Scientist: A tyrosine stands out in this site, its broad ring projecting from a helix of the target, a sigma-70 family RNA polymerase sigma factor from Actinomycetes.

The target is: MSEPVNERLRELLAQCAEGNQDAFRALYDHLAPVVFGVALRVLRDRSLAEETAQEVLLTVWRTADRFDPARGSVLGWASTMSHRRAVDVVRSVQSQRRRDHAEGVRSAVPVAAEVEEMVVMGDDAAAVRRCLEGLSTPEREAVQLAYYQGRSYREVAQESGTPEGTVKSRIRTALKRLAACLGVRR

The starting minibinder is: RVSMVVLLGLMQIAINYTDDEEEKKKLEKLKSRFVKAYFGGGDDYDKAIEIAKEFFDEYLPND

The predicted pose of the binder on its target:
């Protein structure tokens, strides 16, 4: 009985990979209860679990084209992400500062160019592309790493040899310009 | 039309790059309202856009 649901979720995920926002809304509605439930079981904090679930669902959107149906179902894939992220959040709340056990993120994370290719495949938001062209090169690079790879400001700073304060300032300026360009800032 | 998924992603970046816990809590509440307005059973583009404007007014400094 789960086969029709799995097939529908795969179809929605494929449409997400093409940038279809309505497909993501439908996928979000279907996955959110499971992703939230998994995170809540680990975090035992409703507010943190909601935050974790939203972050996981954004990751599903950003990496929709990386799903491998041979390795399992969409629900299974999203549940695994939720569990892993919730564990990382526990460490952060306990003042671990970093994802000390995120070794799988270190070497498997693609370089910026590979992430940009993934975004182009899933990015049907033409307005975002136009707005990104209005940013300075450092601003665009910082926001692309933060948005598409989920990098923290500390990770961006370490990899680029840039002070953390400078990275934060670049992100803030980039978001100011993007918000204005997208019509959500005066 | 602006992408609601893109706006959600930008909100998450803003929150992740905010250190002040009180400001972070305010931004999280605004993001939650945005999500409820458009995702998870909502479908109110105009309301979601107004909440996004409130979010970025709160996140970005005044003149």
């Amino acid at each position: 009985m789960s086969e029709p649901v799995n097939e529908r979720l795969r179809e929605l995920l494929a449409q997400c990979a093409e940038g279809n926002q309505d497909a993501f809304r439908a996928l979000y509605d279907h996955l959110a209860p499971v992703v939230f439930g998994v995170a809540l079981r680990v975090l035992r904090d409703r507010s943190l679990a909601e935050e974790t679930a939203q972050e996981v669902l954004l990751t599903v959107w950003r990496t929709a084209d990386r799903f491998d149906p041979a390795r399992g179902s969409v629900l299974g894939w999203a549940s695994t992400m939720s569990h892993r992220r919730a564990v990382d959040v526990v460490r952060s709340v306990q003042s671990q500062r970093r994802r000390d056990h995120a070794e799988g993120v270190r070497s498997a994370v693609p370089v910026a160019a590979e992430v940009e290719e993934m975004v182009v495949m899933g990015d049907d938001a033409a307005a975002v592309r136009r707005c990104l062209e209005g940013l300075s090169t450092p601003e665009r690079e910082a926001v692309q790493l933060a948005y598409y790879q989920g990098r923290s400001y500390r990770e961006v700073a370490q990899e680029s040899g840039t002070p953390e304060g400078t990275v934060k300032s670049r992100i803030r300026t980039a978001l100011k310009r993007l918000a204005a360009c997208l019509g959500v800032r005066r | 039309r602006v992408s609601m998924v893109v706006l959600l992603g930008l909100m998450q970046i803003a929150i992740n790059y905010t250190d002040d816990e009180e400001e972070k809590k305010k931004l999280e509440k605004l993001k939650s309202r945005f999500v409820k307005a458009y995702f998870g059973g909502g479908d109110d583009y105009d309301k979601a856009i107004e909440i996004a404007k409130e979010f970025f007014d709160e996140y970005l400094p005044n003149d």

Colleague: Every structure and outcome here is a computed prediction, unconfirmed by experiment.

Scientist: What does L7M/D57E do to the binder?

Colleague: Predicted binding is about unchanged. In the first helix, M7 keeps leucine's contact with target V184 and adds L182. In the third, E57 retains the salt bridge to target R186 but loses R185.

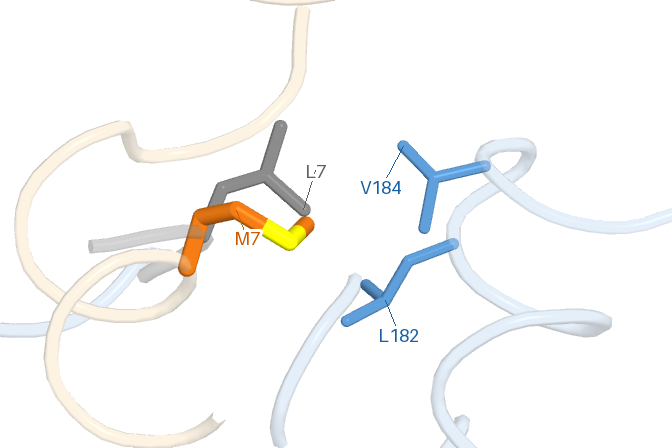
L7M beside target L182 and V184, with the old side chain gray, the new orange and target residues blue. Only one of the repeated predictions is pictured each time, with dashes for its possible hydrogen bonds; the description keeps to bonds found in a majority of the models.

Scientist: And V2N/A52K?

Colleague: That candidate is predicted to bind much more weakly, with no reliable placement. Binder V2 and A52 originally lie against target L182 and V184, greasy neighbors that probably suit polar replacements poorly.

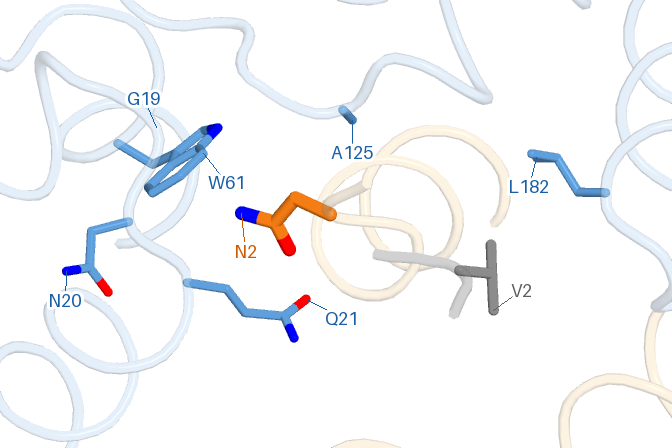
V2N overlaid on the earlier pose, near target Q21 and L182.

Scientist: How about D19N/A52Y?

Colleague: Much weaker binding is predicted, and the pose is uncertain. The binder's loop residue D19 hydrogen-bonds to target Y153 and pairs with K168. Asparagine removes its charge, while tyrosine may crowd target V184. Either could be responsible.

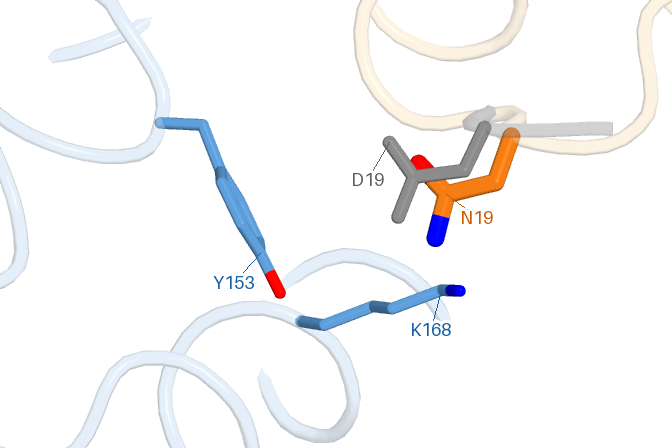
D19N with target Y153 and K168.

Scientist: What about D43K/L60F?

Colleague: It is predicted to bind about as tightly. Near the binder's tail, F60 adds target R172 and L175 to leucine's K176 and R185. But the loop mutation D43K replaces a salt bridge to target R25 with like charges, so the effects may cancel.

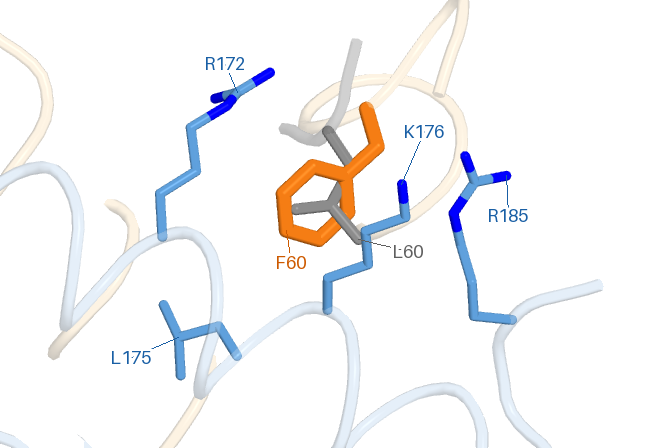
L60F among target R172, L175, K176 and R185.

Scientist: And V5S/Y17F, in the first helix?

Colleague: The prediction hardly moves. Binder S5 gives up valine's packing against target Q21, F24 and W61. F17 loses hydrogen bonds to the target backbone at R151 and Y153, but its ring stays against A146, Y153, K168 and I171, which may suffice.

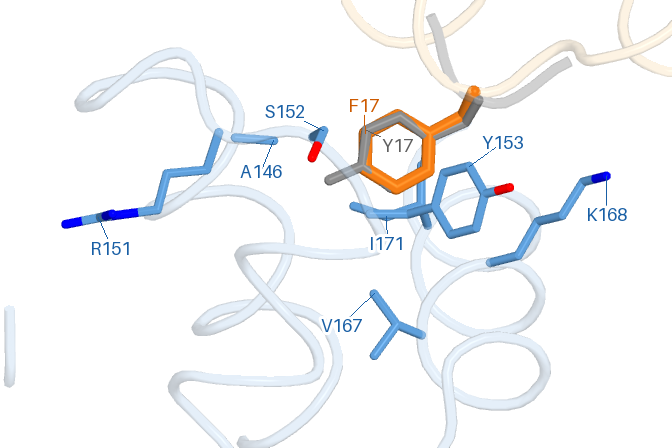
Y17F with target A146, Y153, K168 and I171.

Scientist: What happens with V2A/F56W?

Colleague: Predicted binding stays level. Binder A2 only grazes target L182, which valine rests against. W56 keeps phenylalanine's contacts with target A179 and V184 and adds L175, so a larger ring seems tolerated.

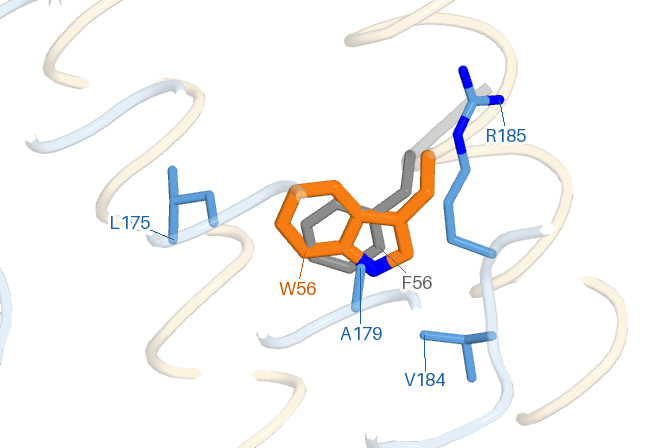
F56W beside target L175, A179 and V184.

Scientist: And L8A/L10N?

Colleague: It is predicted to bind far more weakly. The pose shifts, and binder position 8 moves from target L58 to P33. L10 lies against target L175 and L178, whereas N10 loses L178 and hydrogen-bonds to Y147. That bond probably cannot replace the lost hydrophobic packing.

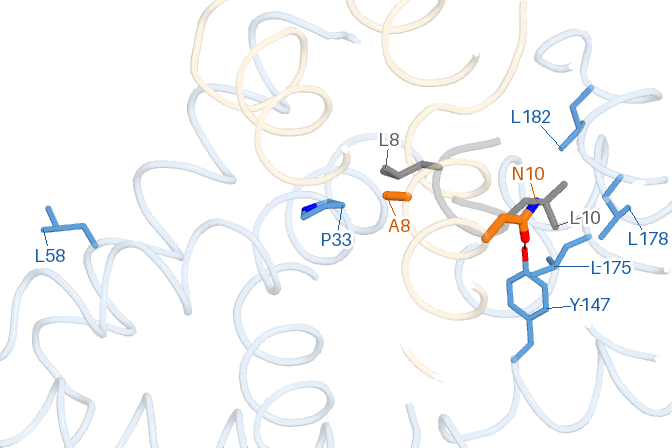
L8A/L10N with target P33, L58, Y147, L175 and L178.

Scientist: How does S32D/L60F fare?

Colleague: This candidate is predicted to bind more tightly and becomes the best design so far. In the binder's second helix, S32 only brushes target Q54, while D32 hydrogen-bonds to S73 and the G76 backbone. F60 again adds target R172 and L175. Since L60F brings no gain alongside D43K, aspartate may matter, but neither mutation is isolated.

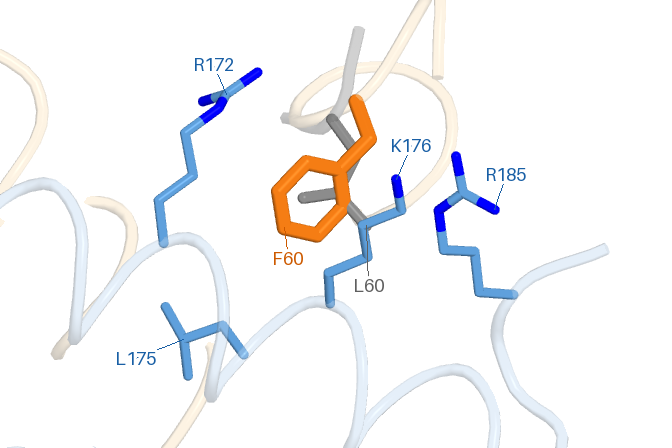
L60F near target R172, L175, K176 and R185, with the old binder overlaid on the new pose.

Scientist: From that design, what about I13M/D57W?

Colleague: Weaker binding is predicted. Binder M13 adds target V143 and I171 to isoleucine's A146, Y147 and L175. W57 merely leans on target R186, and losing aspartate's salt bridge there may outweigh the extra packing.

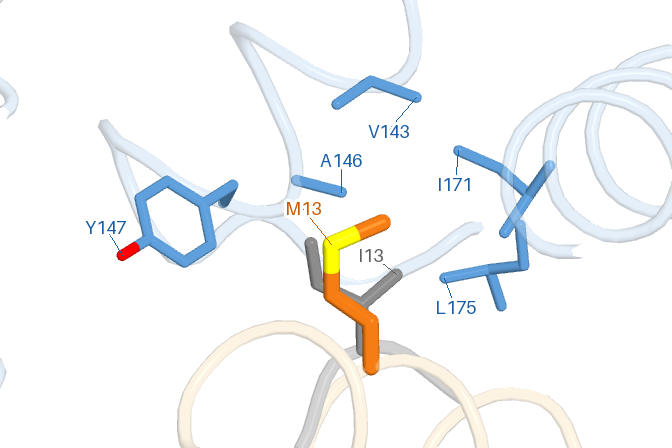
I13M among target V143, A146, Y147, I171 and L175.

Scientist: And L10K/D19N?

Colleague: It is predicted to bind much more weakly, and no dependable pose emerges. Binder K10 would bring charge against target L175 and L178, while N19 cannot form the salt bridge to K168. Both changes look unfavorable.

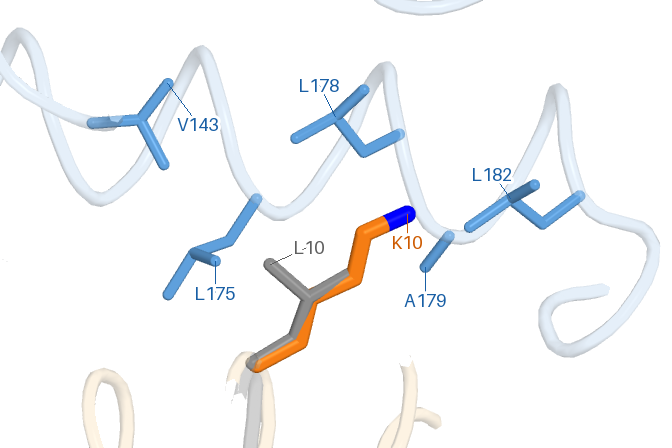
L10K overlaid on the earlier pose, near target L175 and L178.

Scientist: What does V6F/K36L do?

Colleague: Predicted binding tightens, making this the best design so far. In the binder's first helix, V6 reaches only target V128, while F6 also meets L132, Y147 and L182, apparently filling a hydrophobic hollow. In the second, L36 keeps lysine's contact with target L75 and adds S2. Binder D32 also gains a hydrogen bond to target N6. The mutations share the credit.

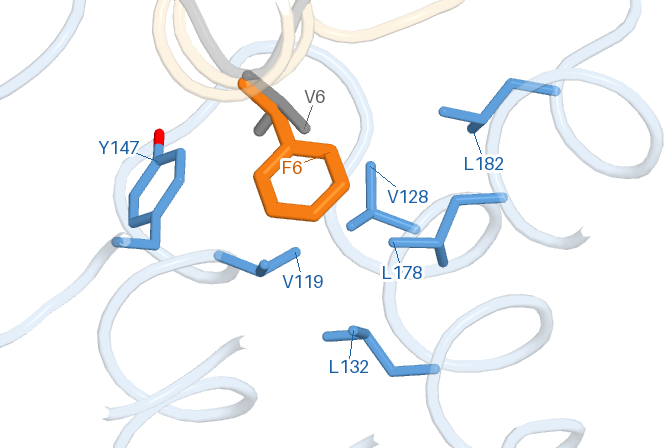
V6F among target V128, L132, Y147 and L182.

Scientist: And F6V/D32S on that background?

Colleague: The candidate is predicted to bind far more weakly. Binder V6 touches only target M121 and V128, and S32 keeps target S73 but loses N6 and L75. F60 and L36 remain, so phenylalanine 6, aspartate 32 or both seem important.

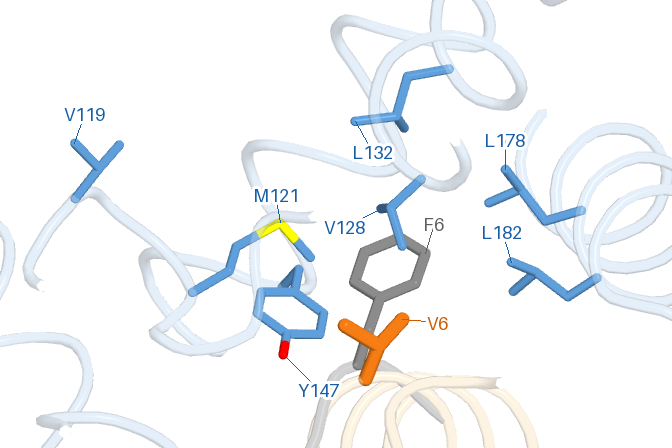
F6V with target M121, V128, L132, Y147 and L182.

Scientist: What about M4K/Y17F?

Colleague: The prediction is for weaker binding. Binder M4 has no stable partner, and K4 just skims target D123. F17 gains target A146 but loses K168 and the hydrogen bond to the Y153 backbone. Y17F is tolerated alongside V5S, so the missing hydroxyl is an uncertain explanation.

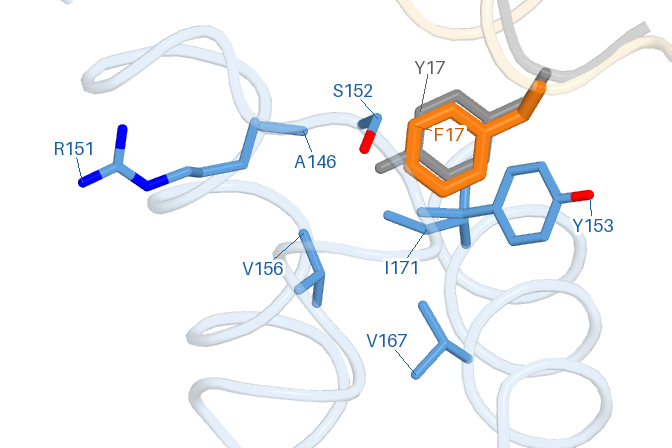
Y17F near target A146, S152, Y153 and I171.

Scientist: And I13A/D63H?

Colleague: It is predicted to bind more weakly. Binder A13 loses isoleucine's packing against target A146, Y147 and I171, probably leaving a gap. At the binder's end, H63 gives up aspartate's salt bridges to target K176 and R185.

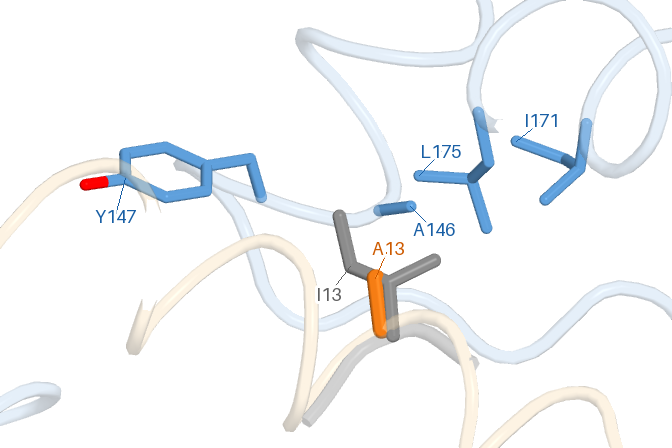
I13A with target A146, Y147, I171 and L175.

Scientist: How about Q12R/A14S?

Colleague: Predicted binding weakens. In the binder's first helix, R12 loses glutamine's hydrogen bond and close fit to target T80, a plausible cause. S14, like alanine, scarcely reaches target L175.

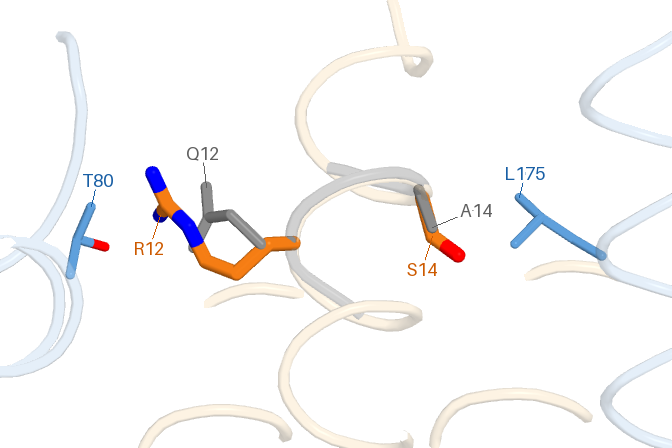
Q12R/A14S beside target T80 and L175.

Scientist: Which design is best overall?

Colleague: The one carrying V6F/S32D/K36L/L60F. It is predicted to bind far more tightly than the start, with a confidently modelled interface.

Its sequence is: RVSMVFLLGLMQIAINYTDDEEEKKKLEKLKDRFVLAYFGGGDDYDKAIEIAKEFFDEYFPND

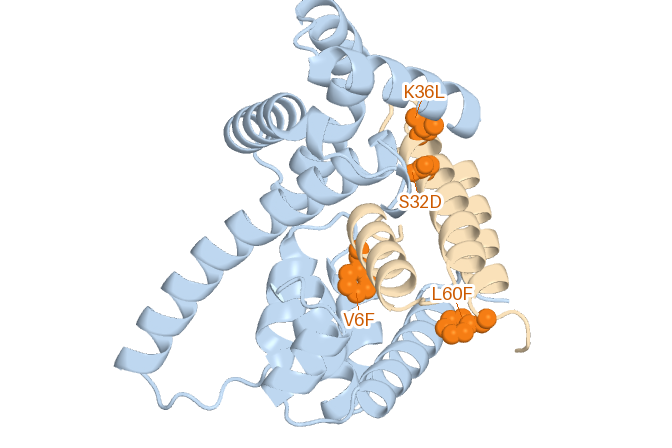
The final complex, with the target pale blue, the binder pale orange and changed side chains as orange spheres.

Scientist: So what does this target want from a binder?

Colleague: The predictions favor a hydrophobic face on the first helix, with binder F6, L10 and I13 against target V128, L132, Y147, I171, L175 and L178. Aromatic rings suit binder positions 17, 56 and 60, and leucine at 36 lies against target L75.

Around that core, they favor binder D32 for hydrogen bonds to target N6 and S73, and Q12 for target T80. Acidic binder residues at 19, 57 and 63 suit the target's lysines and arginines.

Because the mutations come in pairs, the cautions are inferences. Avoid polar or charged side chains at binder position 10, shrinking 6 or 13, enlarging 52, and removing those acidic charges.